Engineer: What is the target, and where is its site?

Analyst: It is a PA2169 family four-helix-bundle protein, possibly one domain of it. The site is mostly helical, with a hydrophobic patch beside a more charged stretch. All structures and binding outcomes here are predicted, not measured.

Engineer: The target sequence is MGSAAKSLVETEGILRIVIEHLIDGQEGFQKLGESAKDETLKRLFLGESLKRAQFRGELESILHQEGVRDLHETGTAAGAFIRIWNGLAARLTGDDGILKAAEEAEHTVIEAYNDALSRDLPDPVKQVLAEQALWIVGRHNAIRSARENGTD

The starting minibinder, our first parent sequence, is DEEIKKDLRELKEALKRFFREAFDLIRKSIRYFKKALKKNGGDPKNFSEREIAVLRIYRYRLKRKAKDFKLILKVVKKNPVVRELLKEVLKEL

This is the structural model for those sequences.
């Protein structure tokens, strides 16, 4: 159980970081969806926001089951900065700027998941994170494809 | 205009929050390391598994803060107005 004791402290610390990024994404994609003019992009981004809330809840449930009670995470300060900046950019660049912001946000959260997955986590936790990351990568590719095809 | 001024004020506050949180994290990690040293006779080889795990999480959080700073810097480098906000924040710390 030395591995399990180490696992609890480290698992909690790592999952709290991922939860912070999921909150950034939840709030960020909600704002991007509200700002997007194209109805397909709007639905895509609002759906992304809901999915991030779902993933957040899954990780919070893991921590709750392990006895963690003090789950008061907010988004990161950097996430707040980027959200405010992206709001400014959307007013200036429209849906092209929103698509660029969305692609960069996906790149950031994917990097955060890969970093978490590189850590010594219990296999069930790794599986949850890997499945969430796989979904996010699929959405990242969809957003990149939309941006590369342009907004005709 | 008034919306742009509001957004710039909010950007400045987010930058202040970022550096405040970063310095607080550094201070807390140093405090914890010193406490762990004192508890273990000044010898890090005697740190418990829990103490090592806590220090690993501090290192991880610091690494994440550095990555966050790089994201902010991308915006700063491309925008003179944001660059001036950063300068103001650094003077006020």
């Amino acid at each position: 159980m030395g591995s399990a004791a180490k696992s609890l402290v480290e698992t909690e610390g790592i999952l709290r970081i991922v939860i912070e990024h999921l909150i950034d994404g939840q709030e960020g994609f909600q704002k991007l969806g509200e700002s997007a003019k194209d109805e397909t992009l709007k639905r895509l981004f609002l759906g992304e926001s809901l999915k991030r809330a779902q993933f957040r809840g899954e990780l919070e449930s893991i921590l709750h089951q392990e006895g963690v009670r003090d789950l008061h995470e907010t988004g990161t300060a950097a996430g707040a900065f980027i959200r405010i900046w992206n709001g400014l950019a959307a007013r200036l660049t429209g849906d092209d700027g929103i698509l660029k912001a969305a692609e960069e946000a996906e790149h950031t959260v994917i990097e955060a998941y890969n970093d978490a997955l590189s850590r010594d986590l219990p296999d069930p936790v790794k599986q949850v994170l890997a499945e969430q990351a796989l979904w996010i990568v699929g959405r990242h590719n969809a957003i990149r494809s939309a941006r590369e095809n342009g907004t005709d | 205009d008034e919306e742009i001024k509001k957004d710039l004020r909010e950007l400045k506050e987010a930058l202040k929050r970022f550096f405040r949180e970063a310095f607080d994290l550094i201070r807390k990690s140093i405090r914890y390391f010193k406490k762990a040293l004192k508890k273990n006779g000044g010898d890090p080889k005697n740190f418990s598994e829990r103490e090592i795990a806590v220090l690993r999480i501090y290192r991880y959080r610091l690494k994440r803060k550095a990555k966050d700073f790089k994201l902010i810097l991308k915006v700063v480098k491309k925008n003179p107005v944001v660059r001036e906000l950063l300068k103001e924040v650094l003077k006020e710390l």

What happens when the binder takes I4W and A53E?

Analyst: The pair is disfavored by the calculation. W4 gains packing on target L88, but E53 loses alanine's fit against target V9 and E10, perhaps through repulsion between glutamates.

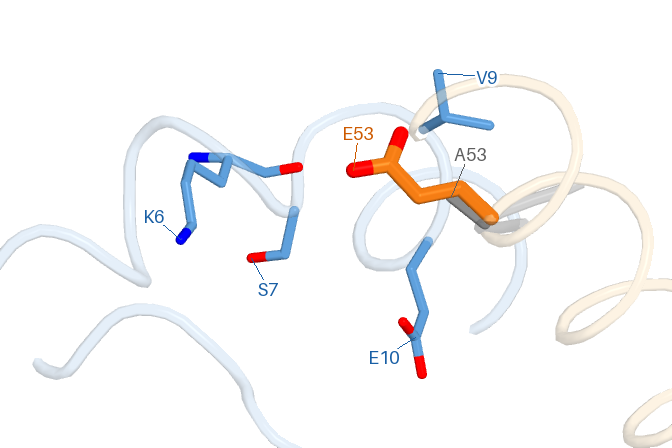
A53E beside target K6, V9 and E10, with the old side chain gray, the new one orange and target residues blue. The close-ups each come from a single predicted structure, whose polar contacts are dashed; the text goes by what most predictions agree on, which may be fewer bonds.

Engineer: What about D7N, R61M and V75M?

Analyst: They score below the parent sequence. Neutral N7 and M61 give up salt bridges to target R91 and E20. M75 still meets target F81 and W85, but binder I72 loses its packing.

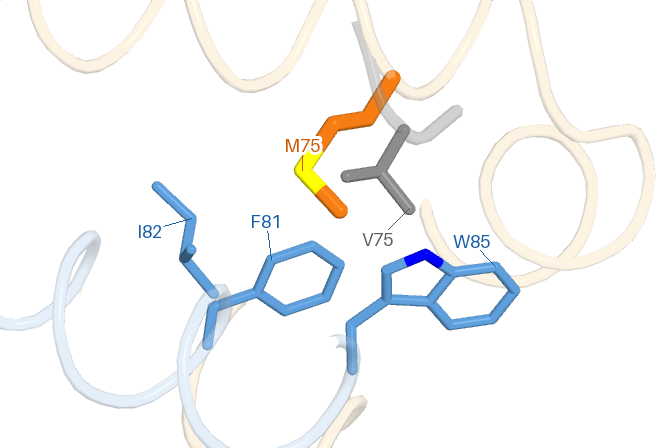
V75M with target F81, I82 and W85.

Engineer: And F18Y with L71W?

Analyst: This round is disfavored. W71 packs against target I82, which leucine only grazes, but Y18 loosens the contact with target A77. Either larger side chain may fit poorly.

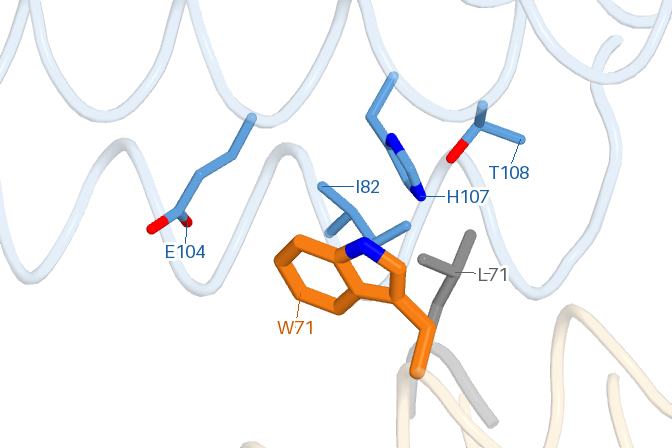
L71W near target I82 and T108.

Engineer: How do A53R and I72A fare?

Analyst: They score far below the parent sequence. R53 brings positive charge close to target K6, while the shorter A72 keeps target F81 but loses A78. Repulsion and lost packing could both contribute.

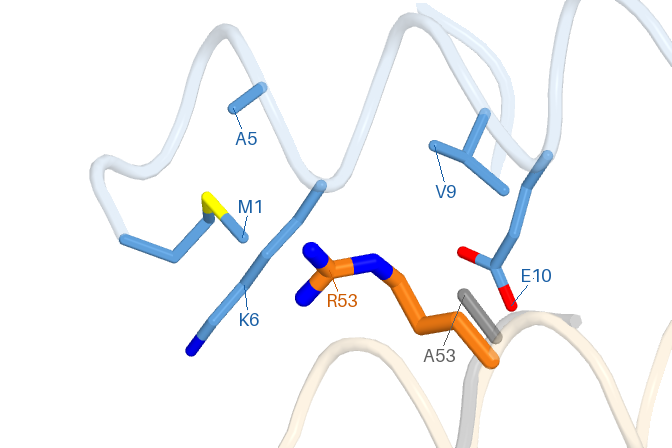
A53R near target K6, V9 and E10.

Engineer: What do Y60A, R61E and R64Q do?

Analyst: The calculation disfavors them. A60 gives up most of tyrosine's packing around target I14 and I17. Replacing the arginines removes salt bridges to target E20, E111 and D115, suggesting that this acidic stretch suits positive charge.

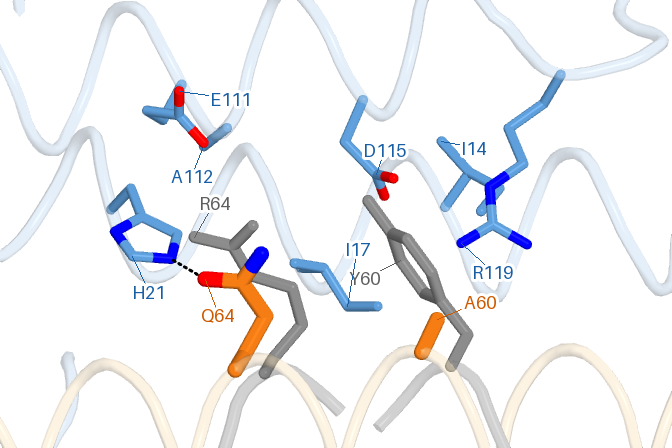
R64Q and Y60A with target I17, H21, E111 and D115.

Engineer: What about R61I with I72W?

Analyst: That pair is strongly disfavored. I61 retains target I17 but cannot form a salt bridge with E20. W72, despite its bulk, keeps target F81 and loses A78, so shape may matter more than size.

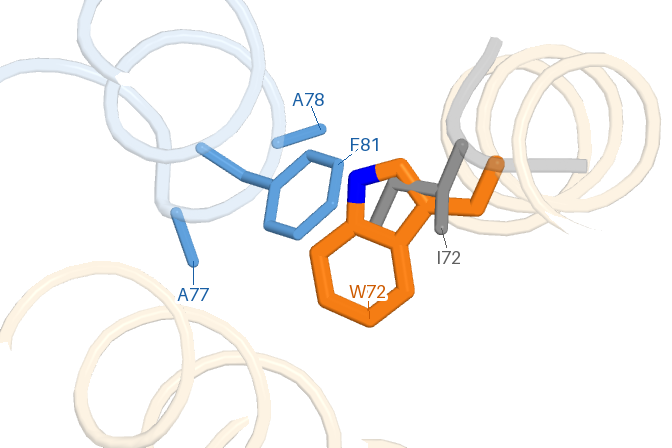
I72W beside target A78 and F81.

Engineer: And V54G with L71T?

Analyst: They score about level with the parent sequence. Binder position 54 only brushes target V9 either way, so there is little to lose. T71 adds packing on target I82 without evident benefit.

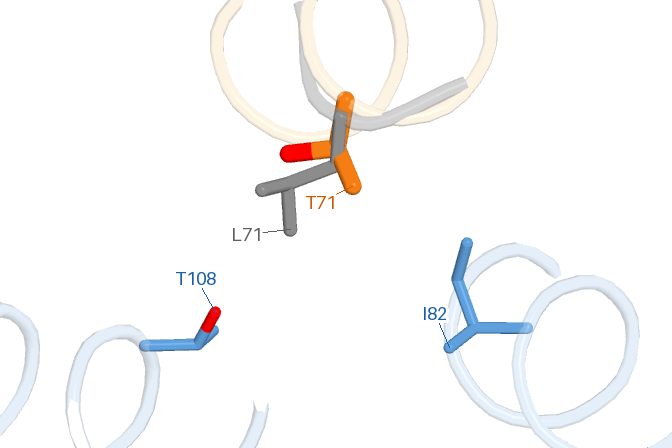
L71T with target I82 and T108.

Engineer: Where do D68Q and I72K land?

Analyst: They score far below the parent sequence. Q68 still rests on target A78, but K72 loses that contact and brings charge toward target F81, probably a poor match for a hydrophobic surface.

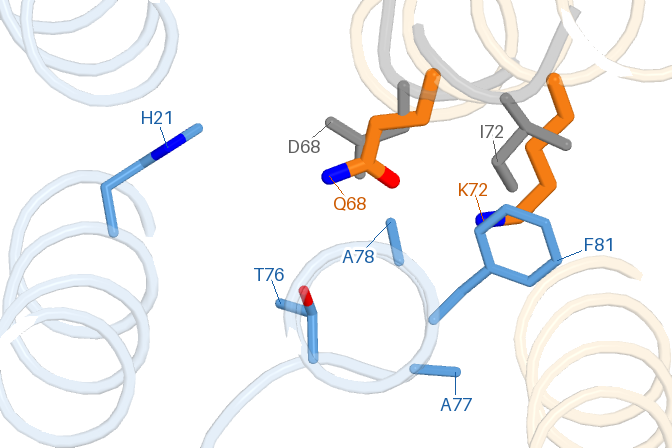
I72K and D68Q near target A78 and F81.

Engineer: What about E49D and I72T?

Analyst: The calculation disfavors the pair. D49 gains contact with target K6, while the smaller, polar T72 loses target A78. Every replacement of I72 loses that contact, though each comes with another change.

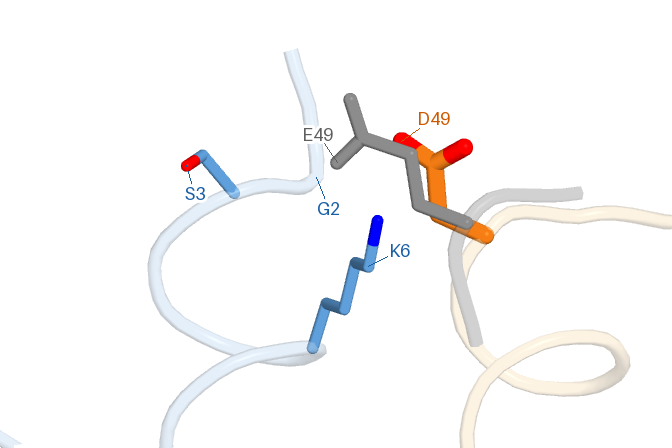
E49D near target G2, S3 and K6.

Engineer: How about E10K and A53H in the binder?

Analyst: The calculation has no clear preference. Binder K10 still packs on target I84, and H53 adds a hydrogen bond to target E10. That may offset binder R61 losing target I17 and E20.

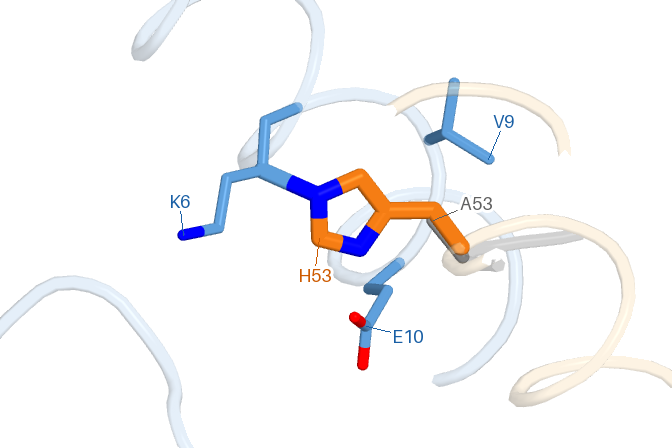
A53H with target K6, V9 and E10.

Engineer: And R17P with A53M?

Analyst: They are heavily disfavored. M53 keeps alanine's contacts and adds target K6, but P17 loses hydrogen bonds to target T74 and the G75 backbone. Proline may also distort the binder's first helix.

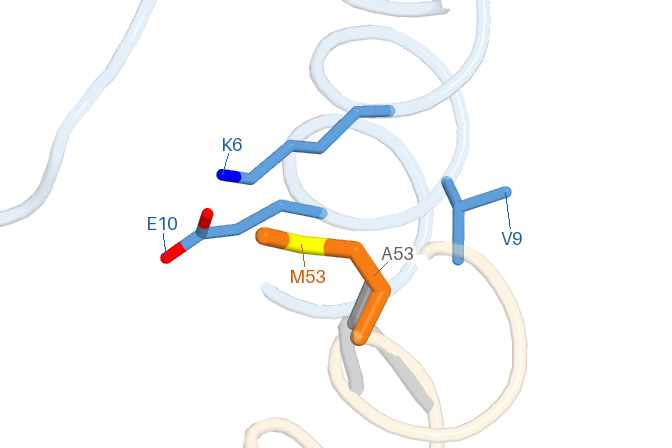
A53M beside target K6, V9 and E10.

Engineer: What follows from binder changes E10D and R64Y?

Analyst: They roughly tie with the parent sequence. D10 keeps target I84. Y64 trades arginine's salt bridges for packing on target H21 and T108 and a hydrogen bond to D115, so charge seems replaceable here.

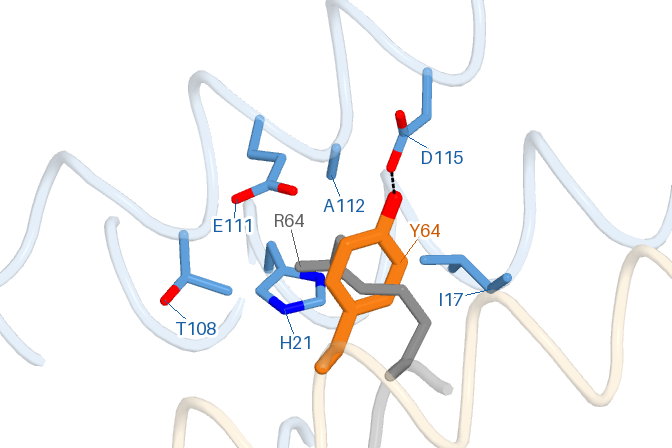
R64Y among target H21, T108 and D115.

Engineer: What about D7N, A14R and I57G?

Analyst: Together they score far below the parent sequence. N7 loses the salt bridge to target R91, and R14 puts bulk and charge against target A80 and F81. G57 abandons target E10 and G13 and may weaken its own helix.

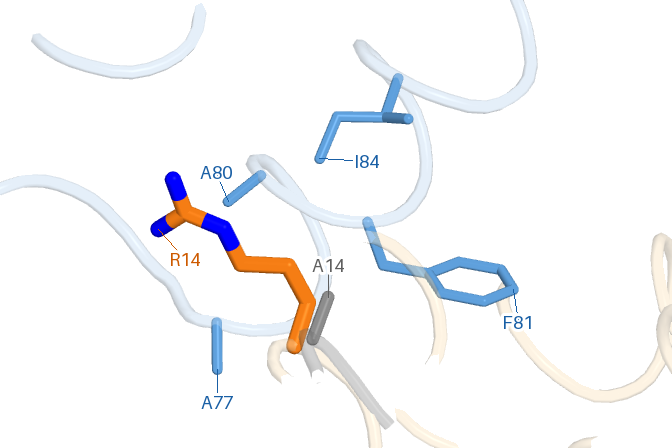
A14R near target A80, F81 and I84.

Engineer: And L15M with R56T?

Analyst: The outcome is about unchanged. M15 preserves hydrophobic contact with target F81. T56 gives up the salt bridge to target E10, which therefore looks dispensable.

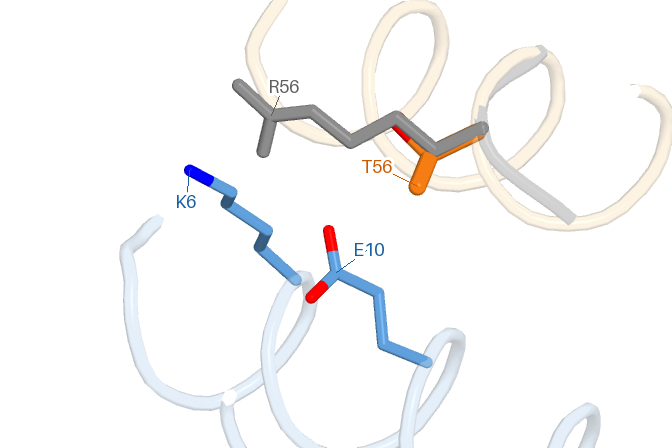
R56T with target K6 and E10.

Engineer: How do E49D and L71R fare?

Analyst: They are favored by the calculation, and both carry into a new parent sequence. D49 only skims target M1 and K6. Long R71 packs on target T108, and binder K67 gains a salt bridge to target D115. That bridge also appears in disfavored rounds, so the added reach may matter more, though neither change is tested alone.

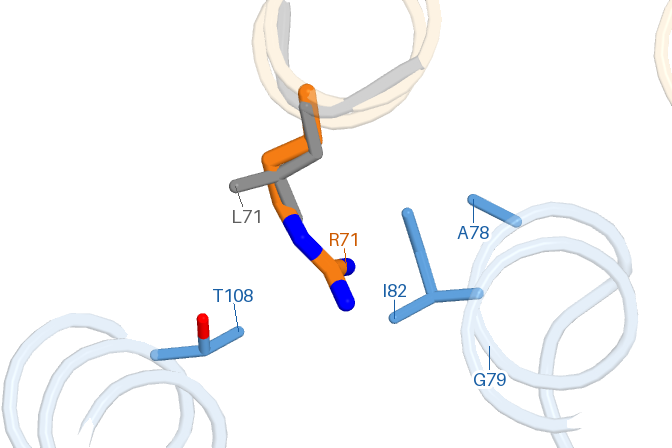
L71R near target I82 and T108.

Engineer: What about L11M, I57V and Y60A?

Analyst: They score above the parent sequence, and all are kept. M11 retains target F81, I84 and W85, and V57 retains target E10 and G13. A60 sheds most of tyrosine's packing, while binder R64 gains packing on target H21. The contacts don't clearly explain the gain, but Y60 appears unnecessary when R61 and R64 remain.

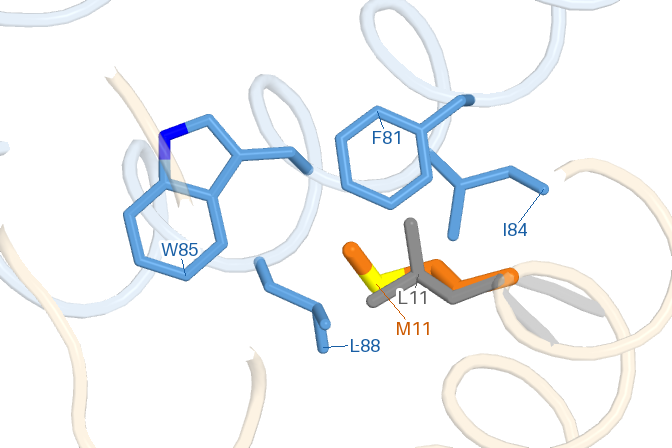
L11M with target F81, I84 and W85.

Engineer: And L15R, E21Y and R64M?

Analyst: They score far below the updated parent sequence. Charged R15 largely loses target F81, Y21 makes no lasting contact, and M64 cannot keep the hydrogen bond to target H21. Binder R17 also loses its hold on target T74, G75 and A77.

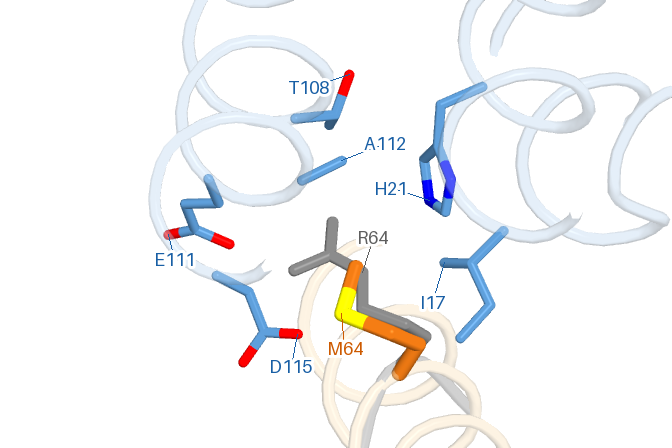
R64M among target I17, H21 and A112.

Engineer: Which design comes out best overall?

Analyst: The one carrying L11M, E49D, I57V, Y60A and L71R scores above the start and has a confidently predicted interface. Its sequence is DEEIKKDLREMKEALKRFFREAFDLIRKSIRYFKKALKKNGGDPKNFSDREIAVLRVYRARLKRKAKDFKRILKVVKKNPVVRELLKEVLKEL

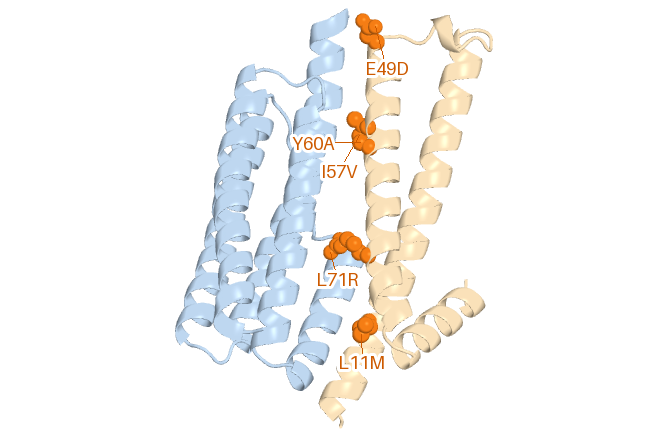
The whole final complex, target pale blue and binder pale orange, with side chains that differ from the start as orange spheres.

Engineer: So what does this target want from a binder?

Analyst: Since changes come in groups, advice on single positions is inference. The predictions favor hydrophobic side chains at binder positions 11, 15, 75 and 82 around target F81 and W85, a small residue at 14, and isoleucine at 72 spanning target A78 and F81.

They also favor keeping binder R17 at the target's T74 and G75 loop, R61 facing target E20, and a long hydrogen-bonding residue at 64, arginine or tyrosine, beside target H21. Arginine suits binder 71, valine suffices at 57, and 60 can be small.

The things to avoid are charge against target F81, proline at binder 17, glycine at 57, glutamate or arginine at 53, and any replacement at 72 that loses target A78.